Q: The target is a DUF3293 domain-containing protein from Aliiglaciecola: MSIDPELLAAYKNAEYVVFSDGCFSDLTTKQQLAILVDKPSRRLQALMEKKHCKQAAFITAYNPHSVAMTESENLIAQAKLIKLLHNMGLEFIEGVGRDPQRLWPEEKSVLVLNISKQQALNLARQFRQNAIVWIEADGIGKLLLLDDQSQ

The starting design is a 72-residue minibinder: MKTKEEIYQEVGKRVFKQLQKEGYKVRLSVYKKLAYGKMPKLYEEMDKEGKSPEEKEEELFKLALKEIKKAQ

Folding the sequences together gives this model.
Amino acid sequence: MSIDPELLAAYKNAEYVVFSDGCFSDLTTKQQLAILVDKPSRRLQALMEKKHCKQAAFITAYNPHSVAMTESENLIAQAKLIKLLHNMGLEFIEGVGRDPQRLWPEEKSVLVLNISKQQALNLARQFRQNAIVWIEADGIGKLLLLDDQSQ
Amino acid sequence: MKTKEEIYQEVGKRVFKQLQKEGYKVRLSVYKKLAYGKMPKLYEEMDKEGKSPEEKEEELFKLALKEIKKAQ
């Protein structure tokens, strides 16, 4: 499996934003926590400690196989992902994957807490995603590429 | 008055909707390359010319449609 180098660069440079309501009481309104690939984040570490979370995954159902879908199709797919997470009993926090310069449309996403790496990869494969961002207790997001998108 | 960010977000959504309506497959890598290449160049030219946000949106939309269709 190979991924377009430009798409890979976009994944590595994107902001994976978590909408952290009440998880950081030092701010007055909805806080945004941006996860940057391979960058340590004390705020992400603190969020995970507060949630008693040792591992998490940032996942979207938007734009399967990196082919653009309509907004309505993407919202339907994302709703299916969220419903599946509820049925699995997994806690999640809503977010977006976005361009740092806002030049391409953002993708609604979720940070799924206390999910195993295998569960996260299975979900991403089910929703035909090329990559996820994997986070462990150190608060560093790692890009994991899915290995069978050629299908 | 729409900001630059709002213009770009709307252009992308309109492009994806229109191309899918016409039966085209839009690879995100192609769109992202335009968003970092030809689209900002055109935006800057139109901004220097004093074009309205609506004119900028429409011209970026036309450019993206044209370029993606050429890449098919």

Where do they meet?

A: Mostly at two target loops, N63 to T70 and Q101 to E106, and around target D4, E6 and A10. In the binder's first helix, Q9 hydrogen-bonds to the backbone of target R102, W104 and E106. Binder V26 and L28 form backbone hydrogen bonds with target A68 and S66, and the second helix lies against target L103 and W104. All structures and outcomes here are computed predictions, untested by experiment.

Q: What happens with binder K to M at position 32 and Y to R at position 36?

A: Predicted binding is much stronger, and this mutant becomes the running best. In the second helix, M32 keeps target A10 and W104 and adds L7. R36 trades tyrosine's contacts with target D99, Q101 and L103 for a salt bridge to E6. Greasy contact and charge pairing could both help.

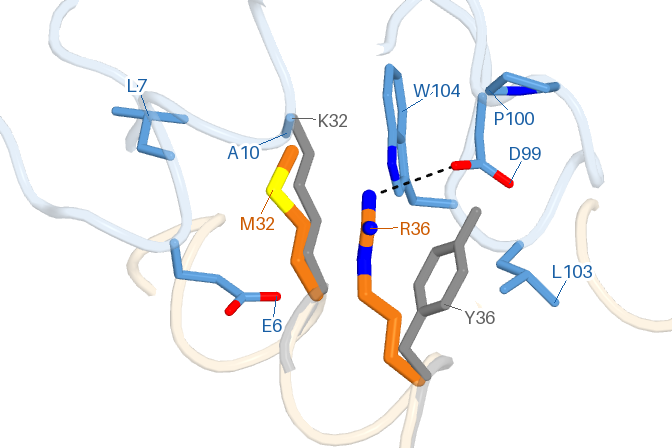
Binder K to M at position 32 and Y to R at position 36, old side chains gray and new orange, with target residues including E6, L7 and W104 in blue. Only one of the repeated predictions is pictured each time, with dashes for its possible hydrogen bonds; the discussion ignores those that don't recur across predictions.

Q: And K to F at position 13 with A to M at position 64?

A: It ranks far lower. First-helix position 13 loses target P105, and binder Q9 loses its bonds to target R102 and W104. Position 64, in the third helix, has no lasting target contact either way.

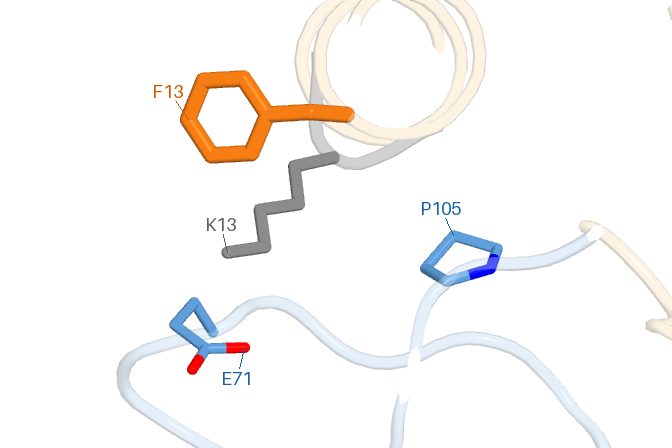
K to F at position 13, with target E71 and P105.

Q: Q to E at position 20 with Y to R at position 31?

A: It underperforms badly in silico, with no reliable placement on the target. Binder Q20 touches target T70 and hydrogen-bonds to E73, which could repel a glutamate. Arginine also removes the ring lying against target W104.

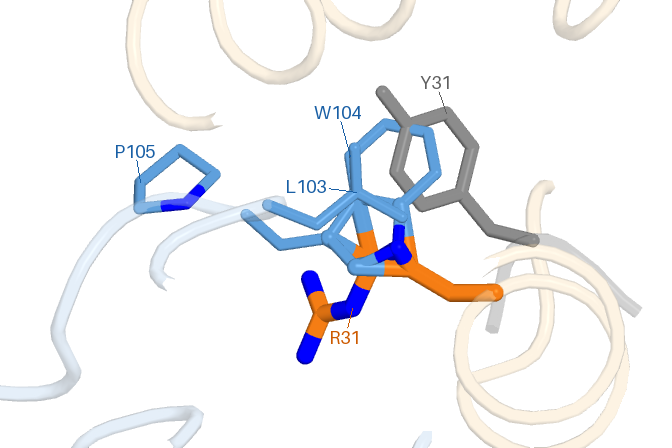
Y to R at position 31, with target L103, W104 and P105.

Q: Q to E at position 20 with V to N at position 26?

A: Computed binding goes down sharply, and the docking is uncertain. Besides the possible repulsion from target E73, a polar amide replaces the loop valine resting on target A68.

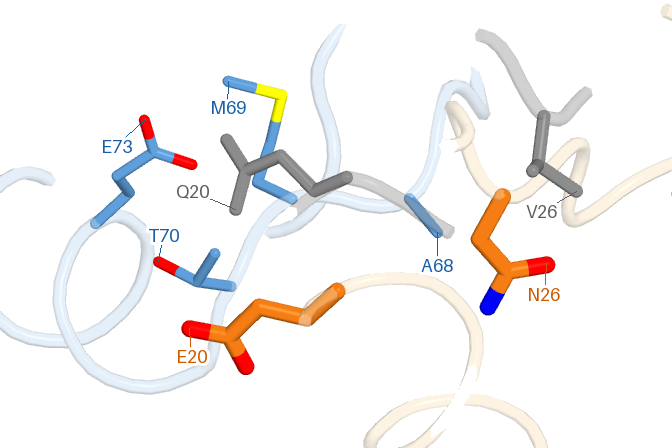
Q to E at position 20 and V to N at position 26, with target A68, T70 and E73.

Q: F to V at position 16 with R to K at position 36?

A: This ranks far below the running best. K36 retains the salt bridge to target E6. First-helix V16 keeps target A68 and reaches M69, T70 and W104, but loses P105, while binder K17 and Q20 lose contact with T70. The smaller side chain may let the helix settle differently.

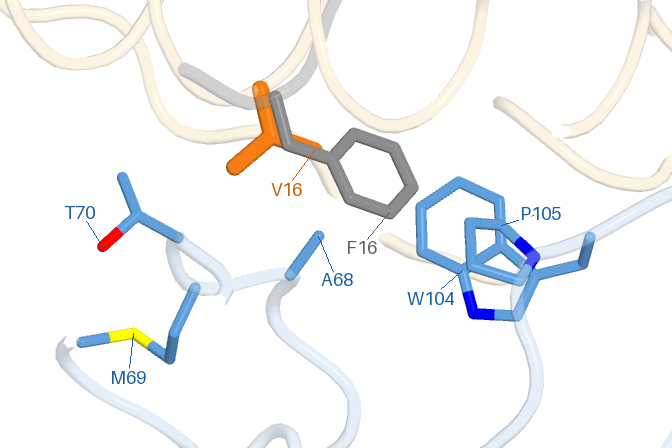
F to V at position 16, with target A68, W104 and P105.

Q: K to V at position 13 with V to N at position 26?

A: Predicted binding is much weaker. V13 still touches target P105 and N26 keeps its backbone bond to A68. Binder Q9 loses P105 and K17 loses T70, but the contacts hardly explain so large a drop.

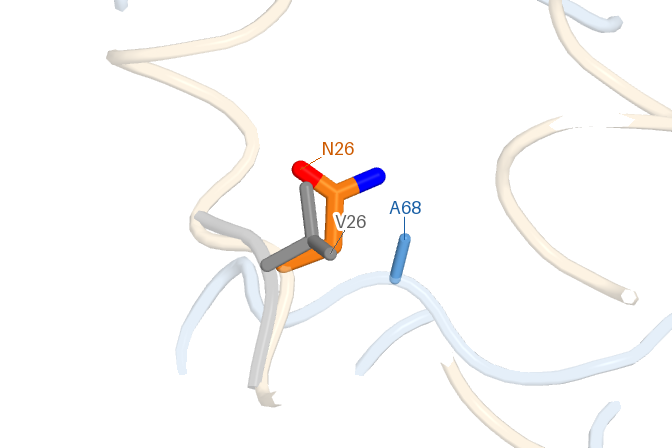
V to N at position 26, with target A68.

Q: V to N at position 26 with R to H at position 36?

A: It ranks far lower, without a dependable binding position. Histidine, shorter and mostly neutral, probably cannot replace the salt bridge to target E6. Asparagine is also suspect, since every mutant carrying it fares poorly.

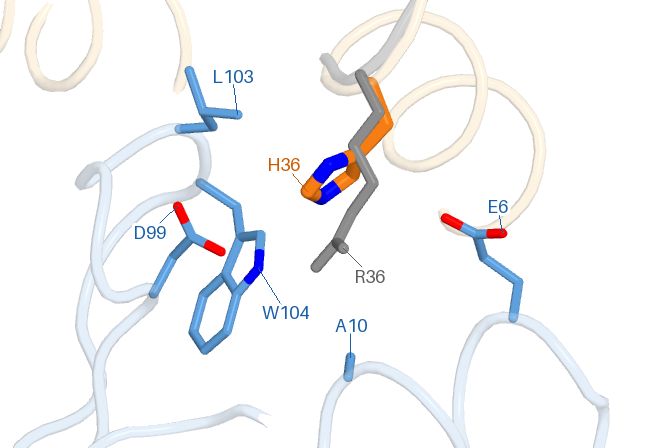
R to H at position 36, laid onto the earlier design's pose, with target E6 and W104.

Q: K to R at position 17 with R to I at position 27?

A: Computed binding goes down. First-helix R17 loses lysine's contact with target T70, and binder K13 loses P105. Loop residue I27 only grazes target S66 and V67, much as arginine grazes S66, so it seems to offer little in return.

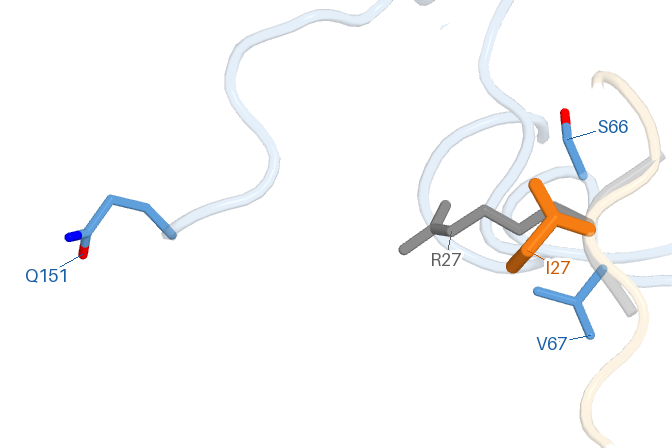
R to I at position 27, with target S66 and V67.

Q: M to Q at position 32 with A to R at position 35?

A: The mutant underperforms by a wide margin in silico, and its placement is unresolved. Glutamine brings a polar end to target L7, A10 and W104, while arginine may crowd L103, which the small alanine touches.

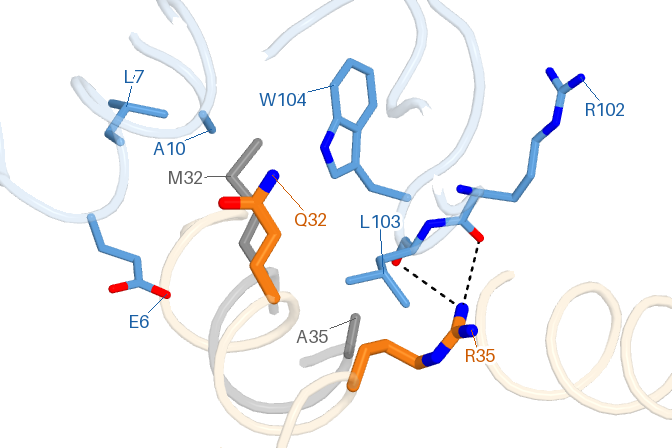
M to Q at position 32 and A to R at position 35, with target L7, L103 and W104.

Q: F to Y at position 16 with K to Y at position 25?

A: Predicted binding is far weaker. Y16 keeps target A68 and P105, and loop residue Y25 keeps V67, but binder R36 loses its salt bridge and K13 loses P105. The added hydroxyl or the bulkier loop residue might disturb the fit.

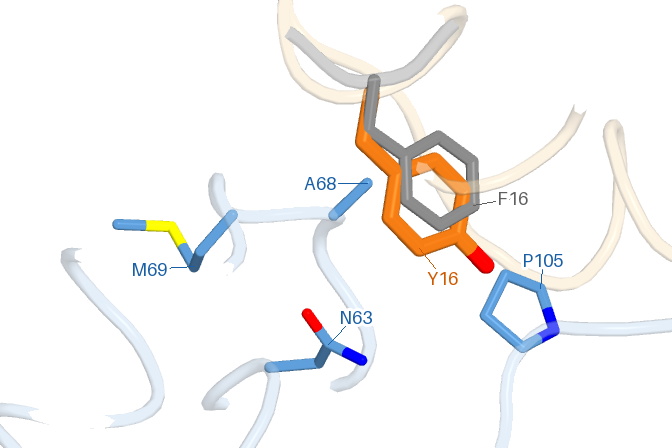
F to Y at position 16, with target A68 and P105.

Q: E to R at position 5 with L to R at position 28?

A: It ranks lower. First-helix R5 puts a like charge beside target R102. R28, starting the second helix, keeps the backbone bond to target S66 but swaps N63 and A68 for L7 and W104. Binder Q9 loses its bonds to R102 and W104, perhaps through repulsion or crowding.

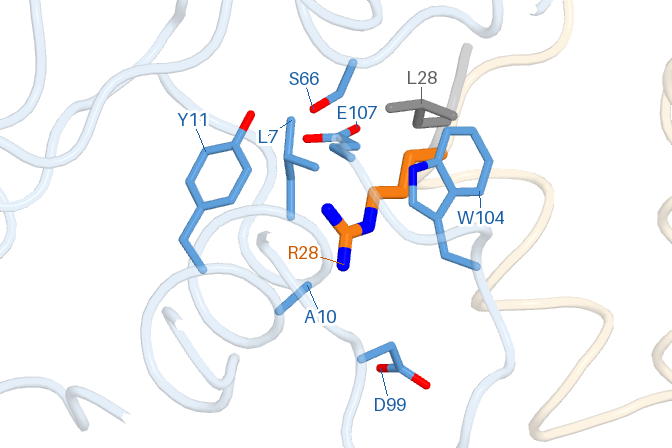
L to R at position 28, with target L7, S66 and W104.

Q: Y to I at position 8 with K to R at position 13?

A: Computed binding goes down steeply. First-helix I8 still meets target L103, but R13 only brushes P105. Binder Q9 loses its bond to target E106, and E5 moves from R102 to L103, suggesting a less snug helix.

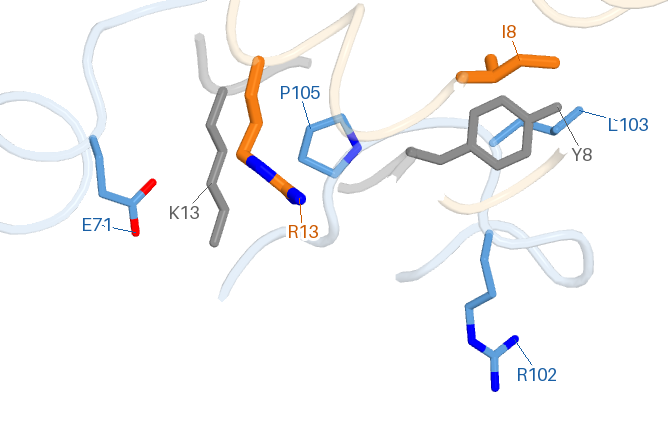
Y to I at position 8 and K to R at position 13, with target L103 and P105.

Q: Y to K at position 8 with K to M at position 25?

A: It ranks much lower, with no trustworthy docking. Lysine replaces the ring against target L103 with a charge near R102, plausibly a poor match. What methionine does near target V67 is unclear.

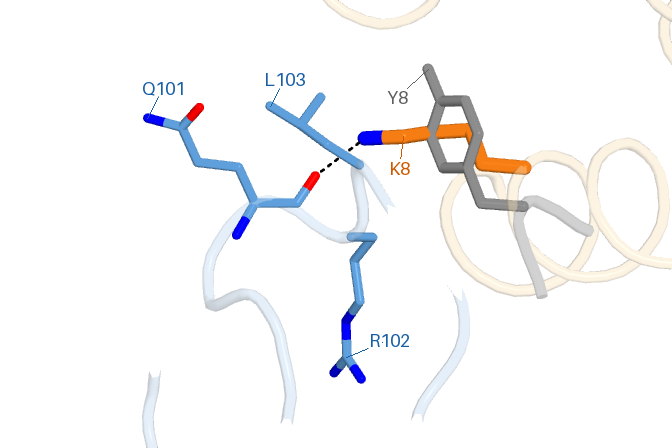
Y to K at position 8, with target R102 and L103.

Q: K to F at position 13 with M to K at position 32?

A: This outperforms the running best in silico and replaces it. F13 touches target E71 as well as P105, whose ring suits an aromatic partner. The restored K32 contacts only target W104, which binder A35 and R36 now also reach. Methionine is thus dispensable here, and the earlier loss with F13 may reflect its companions, M64 or M32.

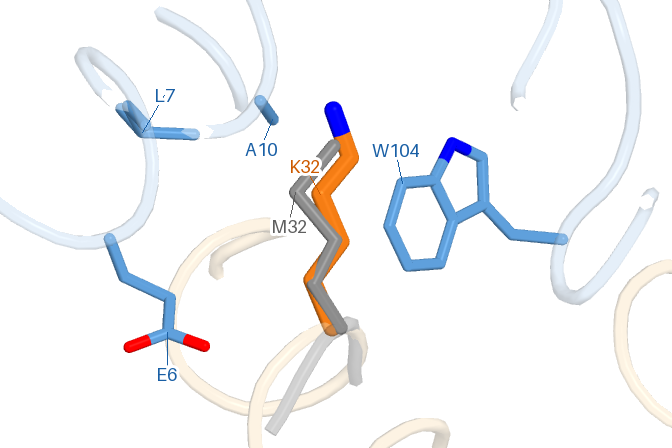
M to K at position 32, with target L7, A10 and W104.

Q: Q to L at position 9 with Q to Y at position 20?

A: Predicted binding is far weaker, and the arrangement is uncertain. Leucine's side chain cannot hydrogen-bond to the backbone of target R102, W104 and E106. Tyrosine may be too bulky to reproduce glutamine's bonds to target T70 and E73.

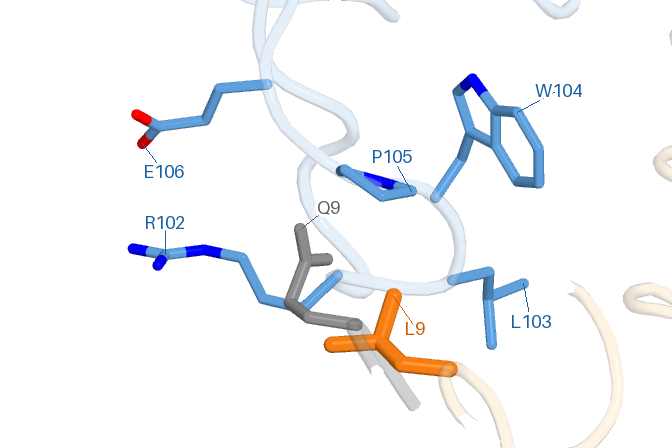
Q to L at position 9, with target R102, W104 and E106.

Q: V to I at position 26 with Y to W at position 31?

A: It underperforms heavily in silico. I26 keeps the backbone bond to target A68 but loses the snug contact, and W31 still meets W104. The binder shifts, and its Q9 loses the bonds to target R102 and W104, possibly because of the added bulk.

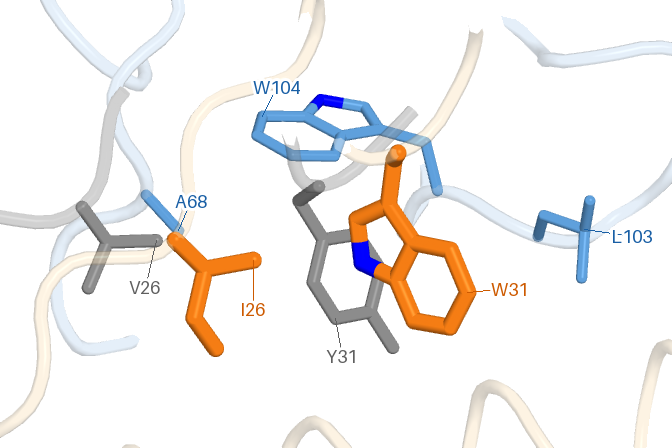
V to I at position 26 and Y to W at position 31, with target A68 and W104.

Q: Which design is best overall?

A: The one with K to F at position 13 and Y to R at position 36, which ranks far above the start and has a confidently predicted interface: MKTKEEIYQEVGFRVFKQLQKEGYKVRLSVYKKLARGKMPKLYEEMDKEGKSPEEKEEELFKLALKEIKKAQ

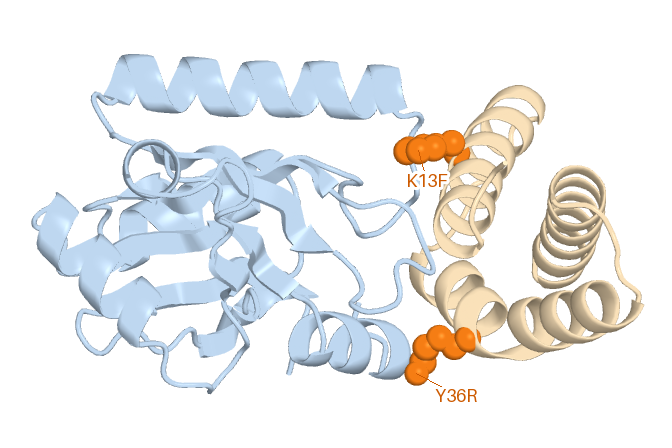
The final complex, target pale blue and binder pale orange, with side chains that differ from the start as orange spheres.

Q: What does this target want from a binder?

A: Mutations come in pairs, so individual preferences are inferences. The predictions favor glutamine at binder position 9 for the target's R102 to E106 backbone, and at 20 for T70 and E73. They favor aromatic Y8, F13, F16 and Y31 against target L103, P105 and W104, with compact, nonpolar V26 and L28 where the backbones pair. Position 36 suits arginine, which pairs with target E6 and lies against W104.

They disfavor like charges near target R102 or E73, asparagine at binder position 26, replacing F16, and extra bulk at 26, 28, 31 or 35.